# Varying an antibody Fv against a helix-hairpin-helix protein

The target is a helix-hairpin-helix DNA-binding motif class 1 domain-containing protein from Polyangiaceae: MLDGGIADAEVPATAVLPDGRVVLNLASAEDLRRLPGIGPTKAAGILALRMKLKRFRKIEDLRRVKGIGRRSLERLRPLCVVDPP

The starting binder is an antibody Fv: VH: EVQLQESGPSLVKPSQTLSLTCSVTGDSVADGEWSWIRKFPGNKLEYMGYIDTDGLTGYHPSLKSRISITRDTSKNQHYLQLSSVTTEDTATYYCANDNEGYWGEGTLVTVSA VL: DIVLTQSPATLSVTPGDSVSLSCRASQSVSNLLHWYQQKSHESPRLLIKYISERDSGIPSRFSGSGSGTDFTLSINSVETEDFGMYFCQQDSPDTTTFGGGTKLEIK

Predicted starting complex, target first:
Amino acid sequence: MLDGGIADAEVPATAVLPDGRVVLNLASAEDLRRLPGIGPTKAAGILALRMKLKRFRKIEDLRRVKGIGRRSLERLRPLCVVDPP
Amino acid sequence: EVQLQESGPSLVKPSQTLSLTCSVTGDSVADGEWSWIRKFPGNKLEYMGYIDTDGLTGYHPSLKSRISITRDTSKNQHYLQLSSVTTEDTATYYCANDNEGYWGEGTLVTVSA
Amino acid sequence: DIVLTQSPATLSVTPGDSVSLSCRASQSVSNLLHWYQQKSHESPRLLIKYISERDSGIPSRFSGSGSGTDFTLSINSVETEDFGMYFCQQDSPDTTTFGGGTKLEIK
């Protein structure tokens, strides 16, 4: 990491936990696109919903995003957390 | 404006397969969760099943052995097939989008000899 | 399996009355609880989504509340266009179910 400039100040803040799970309330569009089935359009929809709600309260809030249905949500559930642990 | 329209036979004989089409305009069947719901005489609603964005399906347990929900994204349609119908399957059938709560107008299907 | 029980089955009122319609779940449900209105010869229309959010174009006299197993649709000052059937719906990971409905009718 450190090339003289990888000190903590140079590491981008990311919403990806060490185990790979994405933190929904901190995630950028790029972070969200790590998730299976989440392309640019769905990532933008997730971010728009987060802004509307002020924050996600439960992972089930993602069902409000067009393109995220019941089966898609269950696939995402082990890959996300709402807030940092 | 999103519109859903059910089409198919209004009369089906016992033991036959009921086949209905949901035609969607103003939205894409490839995105979201699309479902079939029926309303029995006496106003009881039953959620029959769905097809998800990924093409995966889920069905009401009482129907699992005889229901199929499919889609054709190029025609922007999704379909219900319900095999081995009896008079107890007489109902108004609706297609719907579960994410936004849009419903079609419904089509009455009567199962009678 | 989550059973939604709506009460009363029929509610007879005069326009201008304020009413509350009950939906009780057999077990705790998430915030994915919705209310639909169905007038005679029309398709169901989404009124309230996610317990308390009015859908676009729904008059402010409609409101929803509740949590856990006990949910309420309230109509302040019923208007003549409000008569019809009202259904609650829950959407859980395993199942989607509807309540039996409440018929709101003119007294």

The site is rich in positive charge. Target helices supply K42, K52, D61, R63, R64, R70, R71, S72 and R75, while loops supply K58 and the stretch from V65 through K66, G67 and I68 to G69.

Binder residues are marked VH or VL, and unmarked residues belong to the target. Numbering is sequential along each chain. Each variant is compared with the parent, the best design so far. All structures and effects here are computed predictions of the interface, not measurements.

## VL S30A

VL S30, in CDR-L1, only grazes target K58. With alanine in its place, computed binding is about the same. The methyl group rests against E60, while VH D52 loses its hydrogen bonds to the target backbone. The serine hydroxyl seems dispensable, and the starting design remains the parent.

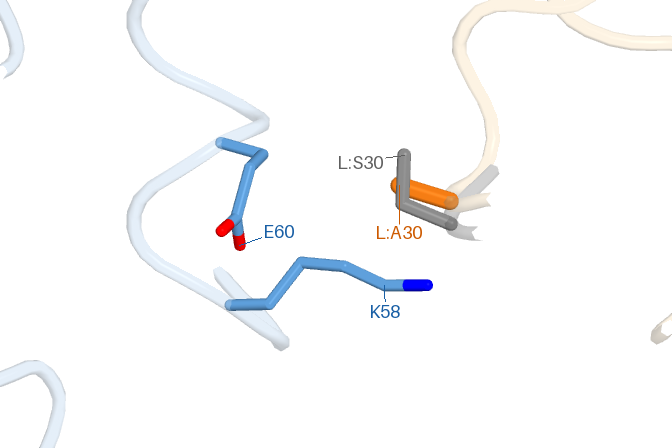
VL S30A near target K58 and E60, with the old side chain gray, the new one orange and target residues blue. The close-ups each come from a single predicted structure, whose polar contacts are dashed; only those that persist from model to model count as bonds in the text.

## VL P93I

VL P93, in CDR-L3, lies just within reach of R70, E74 and R77. Isoleucine is computed to be neutral. It packs against R70 and E74, but VH N99 loses its hydrogen bonds to the backbone of R63 and I68, which may cancel the benefit.

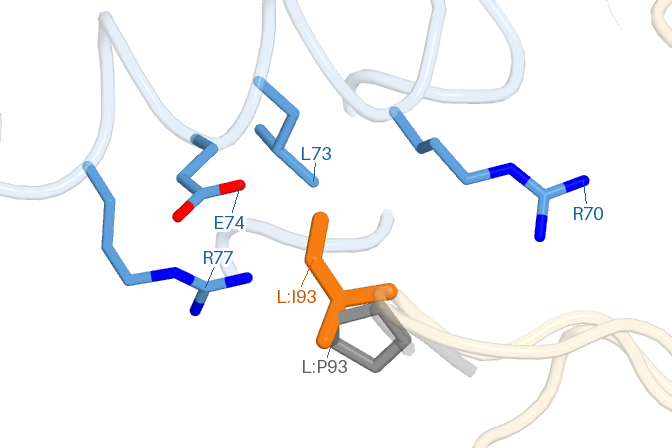
VL P93I with target R70, L73, E74 and R77.

## VH D52Y

VH D52, in CDR-H2, sits against G69 and R71 and hydrogen-bonds to the backbone of R71 and S72. Computed binding goes down with tyrosine, and the complex cannot be modelled reliably. Backbone NH groups at the start of a helix suit a carboxylate, so a bulky, uncharged ring is probably a poor substitute.

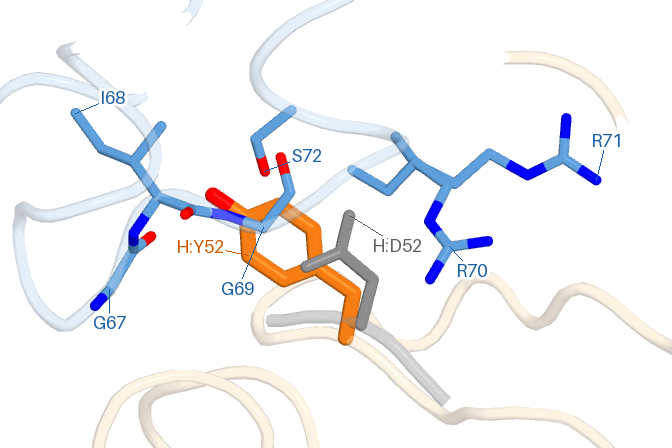
VH D52Y laid onto the parent's pose, with target G67 through S72.

## VL D91Y

VL D91, in CDR-L3, forms a salt bridge with R63. Changing it to tyrosine leaves computed binding level. The ring lies against the same arginine, suggesting that packing can stand in for the charge pair here.

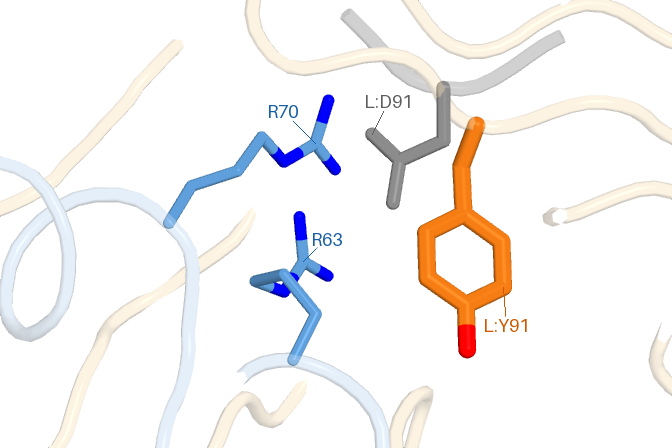
VL D91Y with target R63 and R70.

## VH E100Y

VH E100, in CDR-H3, makes only glancing contact with K66. Tyrosine makes no appreciable difference to computed binding. It brushes R70, while VH E33 loses its salt bridge to that residue and VH Y50 its hydrogen bond to R71. The contacts do not explain why those losses cost so little.

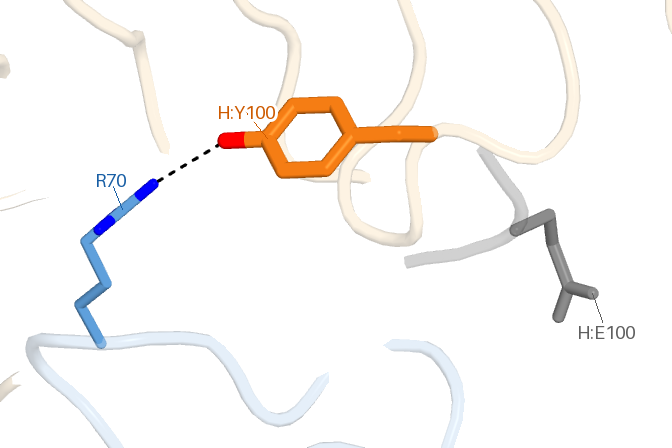
VH E100Y with target R70, the parent laid onto the variant's pose.

## VH E33R/T57D

VH E33, in CDR-H1, forms salt bridges with R63 and R70, and also packs against R70 and hydrogen-bonds to its backbone. VH T57, in CDR-H2, bonds to R71 through its own backbone. Together, the changes are computed to be strongly unfavorable, and no dependable binding geometry emerges. An arginine facing target arginines is probably repelled, although the effects of the two changes cannot be separated.

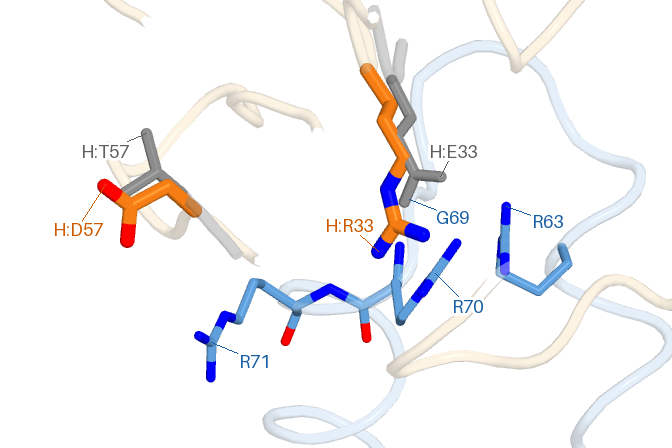
VH E33R/T57D laid onto the parent's pose, with target R63, G69, R70 and R71.

## VH D98E

VH D98, in CDR-H3, scarcely reaches R63 and R70. Computed binding holds steady when it is lengthened to glutamate. A salt bridge to R70 forms, but hydrogen bonds from VH Y50 and VH D52 to R71, and from VH N99 to I68, disappear. The new pairing appears to be an even trade.

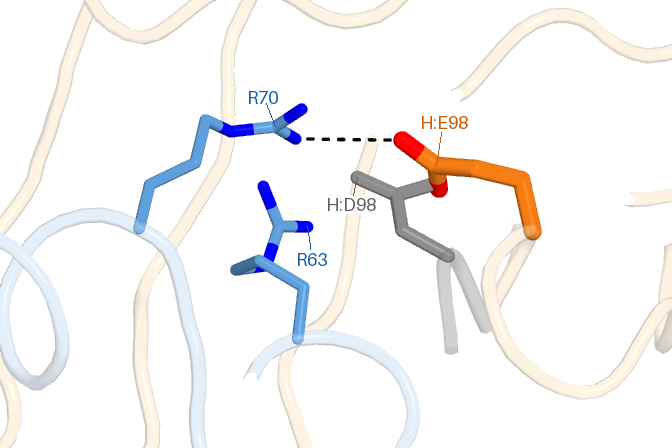
VH D98E with target R63 and R70.

## VH E33L

This variant changes only VH E33, the acidic partner of R63 and R70. Leucine is computed to be unfavorable, and the binder's placement becomes uncertain. A hydrocarbon side chain can make neither salt bridges nor hydrogen bonds. Taken with VH E33R/T57D, this suggests that the position depends on its carboxylate.

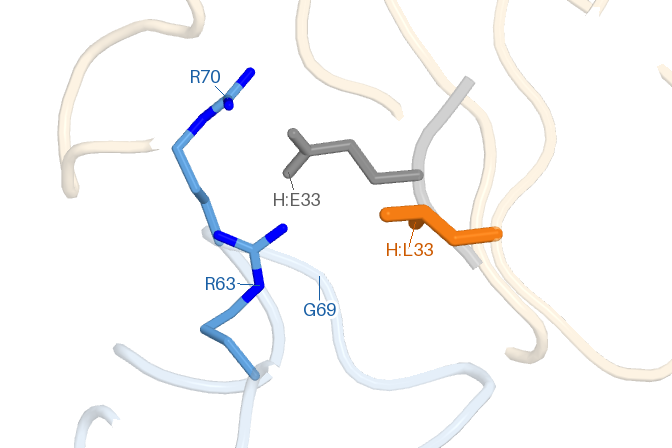
VH E33L with target R63, G69 and R70.

## VH D52E

VH D52, which holds the backbone of R71 and S72, now keeps its charge and gains a methylene group. Computed binding goes up. Glutamate retains those bonds and the packing against G69 and R71, and adds hydrogen bonds to the R70 backbone and the S72 side chain. Nearby, VH D54 gains a salt bridge with K42, though some contacts elsewhere are lost.

The extra reach probably seats the carboxylate better at the start of the target helix, a role tyrosine cannot fill. This variant becomes the parent.

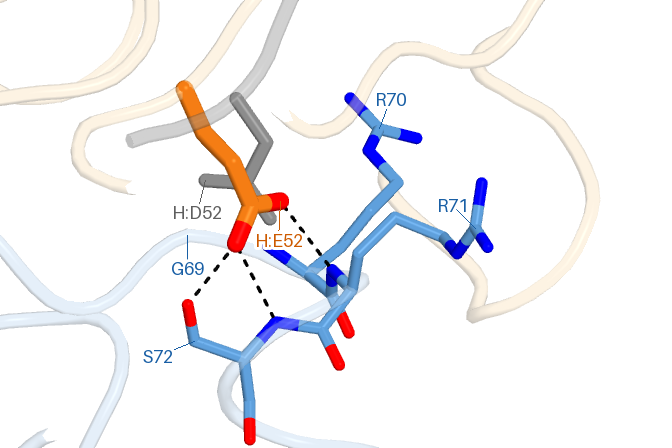
VH D52E with target G69, R70, R71 and S72.

## VL P93N

In the new parent, VL P93 rests against E74. Asparagine leaves computed binding essentially unchanged, and the parent is kept. The new residue only skims R70. The VL D91 backbone gains a hydrogen bond to R63 as the VL S92 backbone loses its bond to R70, apparently a balanced exchange.

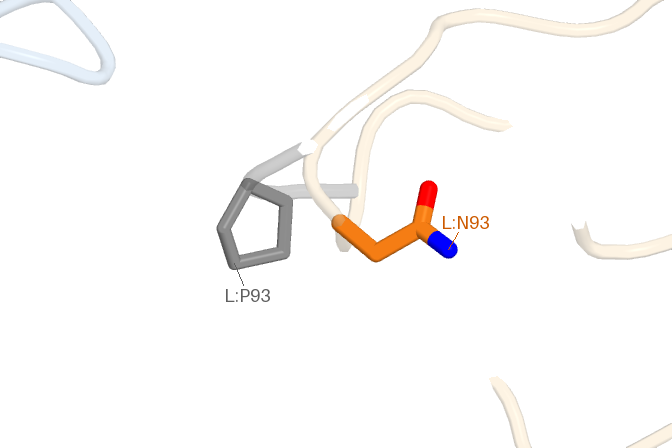
VL P93N, the parent laid onto the variant's pose, with no target residue close enough to draw.

## VL L32S/P93N

VL L32, in CDR-L1, packs against R63, and here it changes together with VL P93, the neighbor of E74. The pair is computed to be favorable. The serine has no consistent target contact, but the backbones of VL N93 and VL D94 now bond to R70 in place of VL S92, and that of VL D91 bonds to R63. VL N31 switches from D61 to K58.

Since VL P93N alone is neutral, VL L32S matters, either by itself or in concert with it. A smaller side chain may let CDR-L3 settle closer to the arginines. Both changes are carried forward.

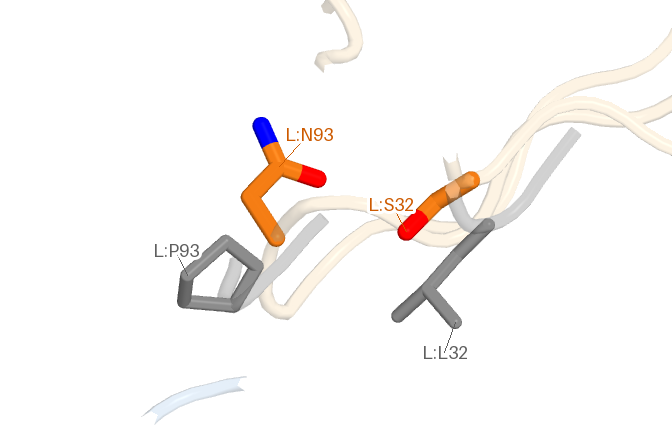
VL L32S/P93N, the parent laid onto the variant's pose, with no target residue close enough to draw.

## VH D31S/VL D91H

VH D31, in CDR-H1, lies against K66, while VL D91 holds R63 by a salt bridge and a backbone hydrogen bond. Replacing both sends computed binding down. The serine hardly reaches K66 and G67, and the histidine keeps only a hydrogen bond to R63. Salt bridges from VH D54 to K42 and VH D98 to R70 also vanish, although CDR-L3 gains hydrogen bonds. Losing negative charge against a basic site is a plausible cause, but neither change is isolated.

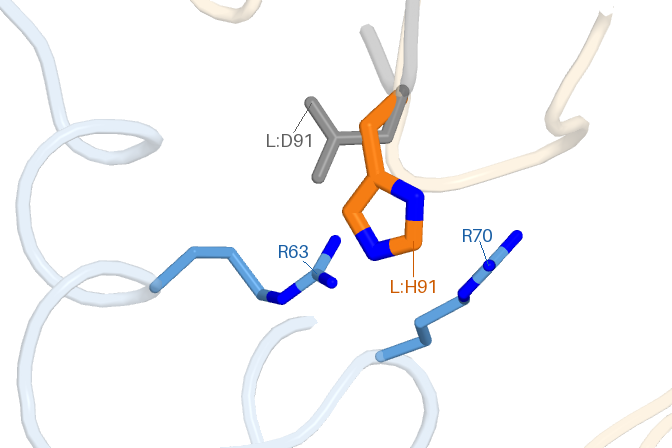
VL D91H with target R63 and R70.

## VH L56G

VH L56, in CDR-H2, leans on R71, and glycine removes its side chain entirely. Computed binding goes up. Little contact with R71 remains at this position, but VH E52 gains a hydrogen bond to the G69 backbone and VH E33 gains one to the R70 backbone. VH D31 leaves K66 and takes over from VH D54 as the partner of K42.

Less bulk or greater backbone freedom may let the surrounding acids fit better. This variant is the new parent.

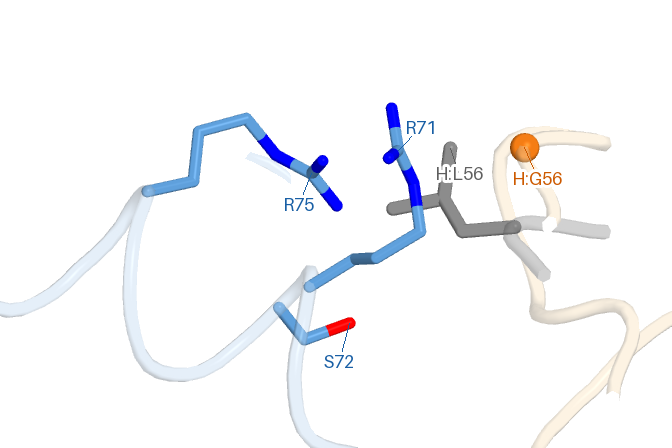
VH L56G with target R71, S72 and R75.

## VH D27E/D31N

In CDR-H1, VH D27 forms a salt bridge with K66, and VH D31 now forms one with K42. Computed binding goes down sharply with the double change. Glutamate keeps the K66 bridge and adds packing, whereas asparagine all but loses K42. That missing charge pair is the most visible explanation, but the longer side chain at VH 27 could also contribute.

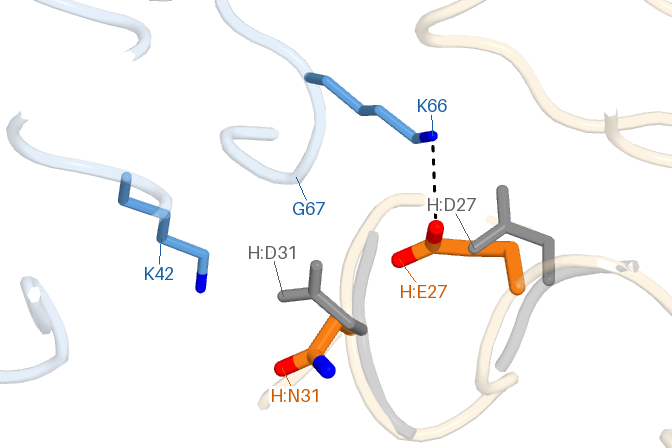
VH D27E/D31N with target K42, K66 and G67.

## VH E52D/VL T95V

VH E52 bonds to the backbone from G69 to S72 and to the S72 side chain, while VL T95, in CDR-L3, has only marginal contact with R70. The combination is computed to be unfavorable. Aspartate keeps most of these contacts but misses the G69 backbone, and valine stays as peripheral as threonine. This agrees with the earlier preference for glutamate at VH 52, though a cost from VL T95V cannot be excluded.

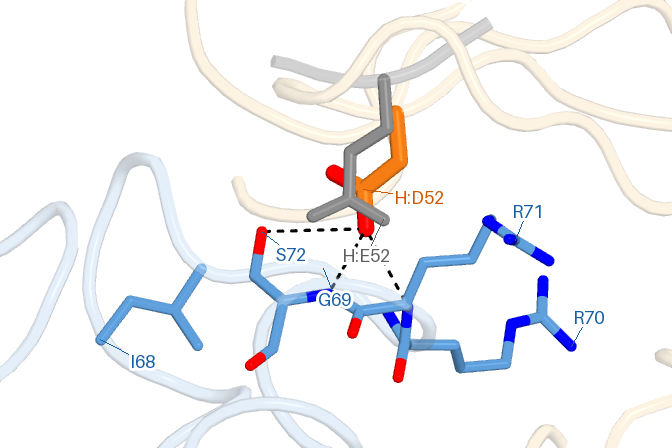
VH E52D with target I68 through S72.

## VL Y50L/T96V

VL Y50, in CDR-L2, packs against R64, and VL T96, in CDR-L3, hydrogen-bonds to R70. Making both aliphatic is computed to be highly unfavorable. Leucine still touches R64 and also reaches R63, but valine has no hydroxyl to offer R70. VH contacts shift too: some form, while VH D31 loses its bridge to K42, and VH E33 and VH Y50 lose contacts with R70. The missing hydroxyl, the missing aromatic ring or both may be responsible.

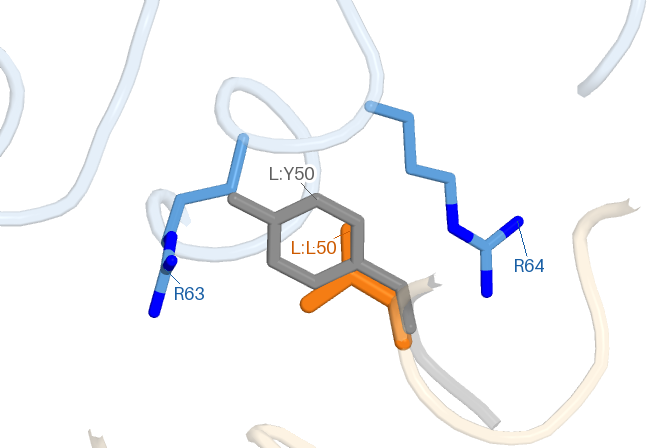
VL Y50L with target R63 and R64, the parent laid onto the variant's pose.

## The resulting design

The best design carries VH D52E/L56G and VL L32S/P93N: VH: EVQLQESGPSLVKPSQTLSLTCSVTGDSVADGEWSWIRKFPGNKLEYMGYIETDGGTGYHPSLKSRISITRDTSKNQHYLQLSSVTTEDTATYYCANDNEGYWGEGTLVTVSA VL: DIVLTQSPATLSVTPGDSVSLSCRASQSVSNSLHWYQQKSHESPRLLIKYISERDSGIPSRFSGSGSGTDFTLSINSVETEDFGMYFCQQDSNDTTTFGGGTKLEIK

Its computed binding is far above that of the starting Fv, and its interface is predicted with confidence.

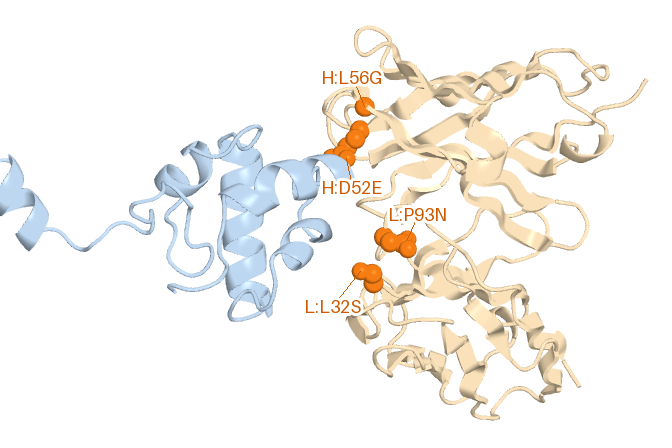
The whole final complex, target pale blue and binder pale orange, with side chains that differ from the start as orange spheres.

## What this target wants from a binder

The predictions favor an acidic binder centered on the target stretch from G69 to S72. Glutamate is preferred at VH 52, where it reaches the backbone of that stretch, and at VH 33, where it engages R70. That arginine is also held by VH D98, the tyrosines VH Y47 and VH Y50, the VL T96 hydroxyl and the CDR-L3 backbone.

Around this center, acids meet the other basic residues: VH D27 pairs with K66, VH D31 with K42, VH D54 with R71 and R75, VL E53 with K52 and R64, and VL D91 with R63, although tyrosine serves equally at VL 91 in the starting design. Small residues are favored at VH 56 and, alongside VL N93, at VL 32, probably because they let neighboring polar groups settle into place.

The predictions argue against leucine at VH 33, and probably arginine too, and against tyrosine at VH 52. On the evidence of paired changes, it is also safer to keep the acid at VH 31, the tyrosine at VL 50 and the threonine at VL 96. More hydrophobic residues at the rim positions VL 30, VL 93 and VH 100 bring no computed gain.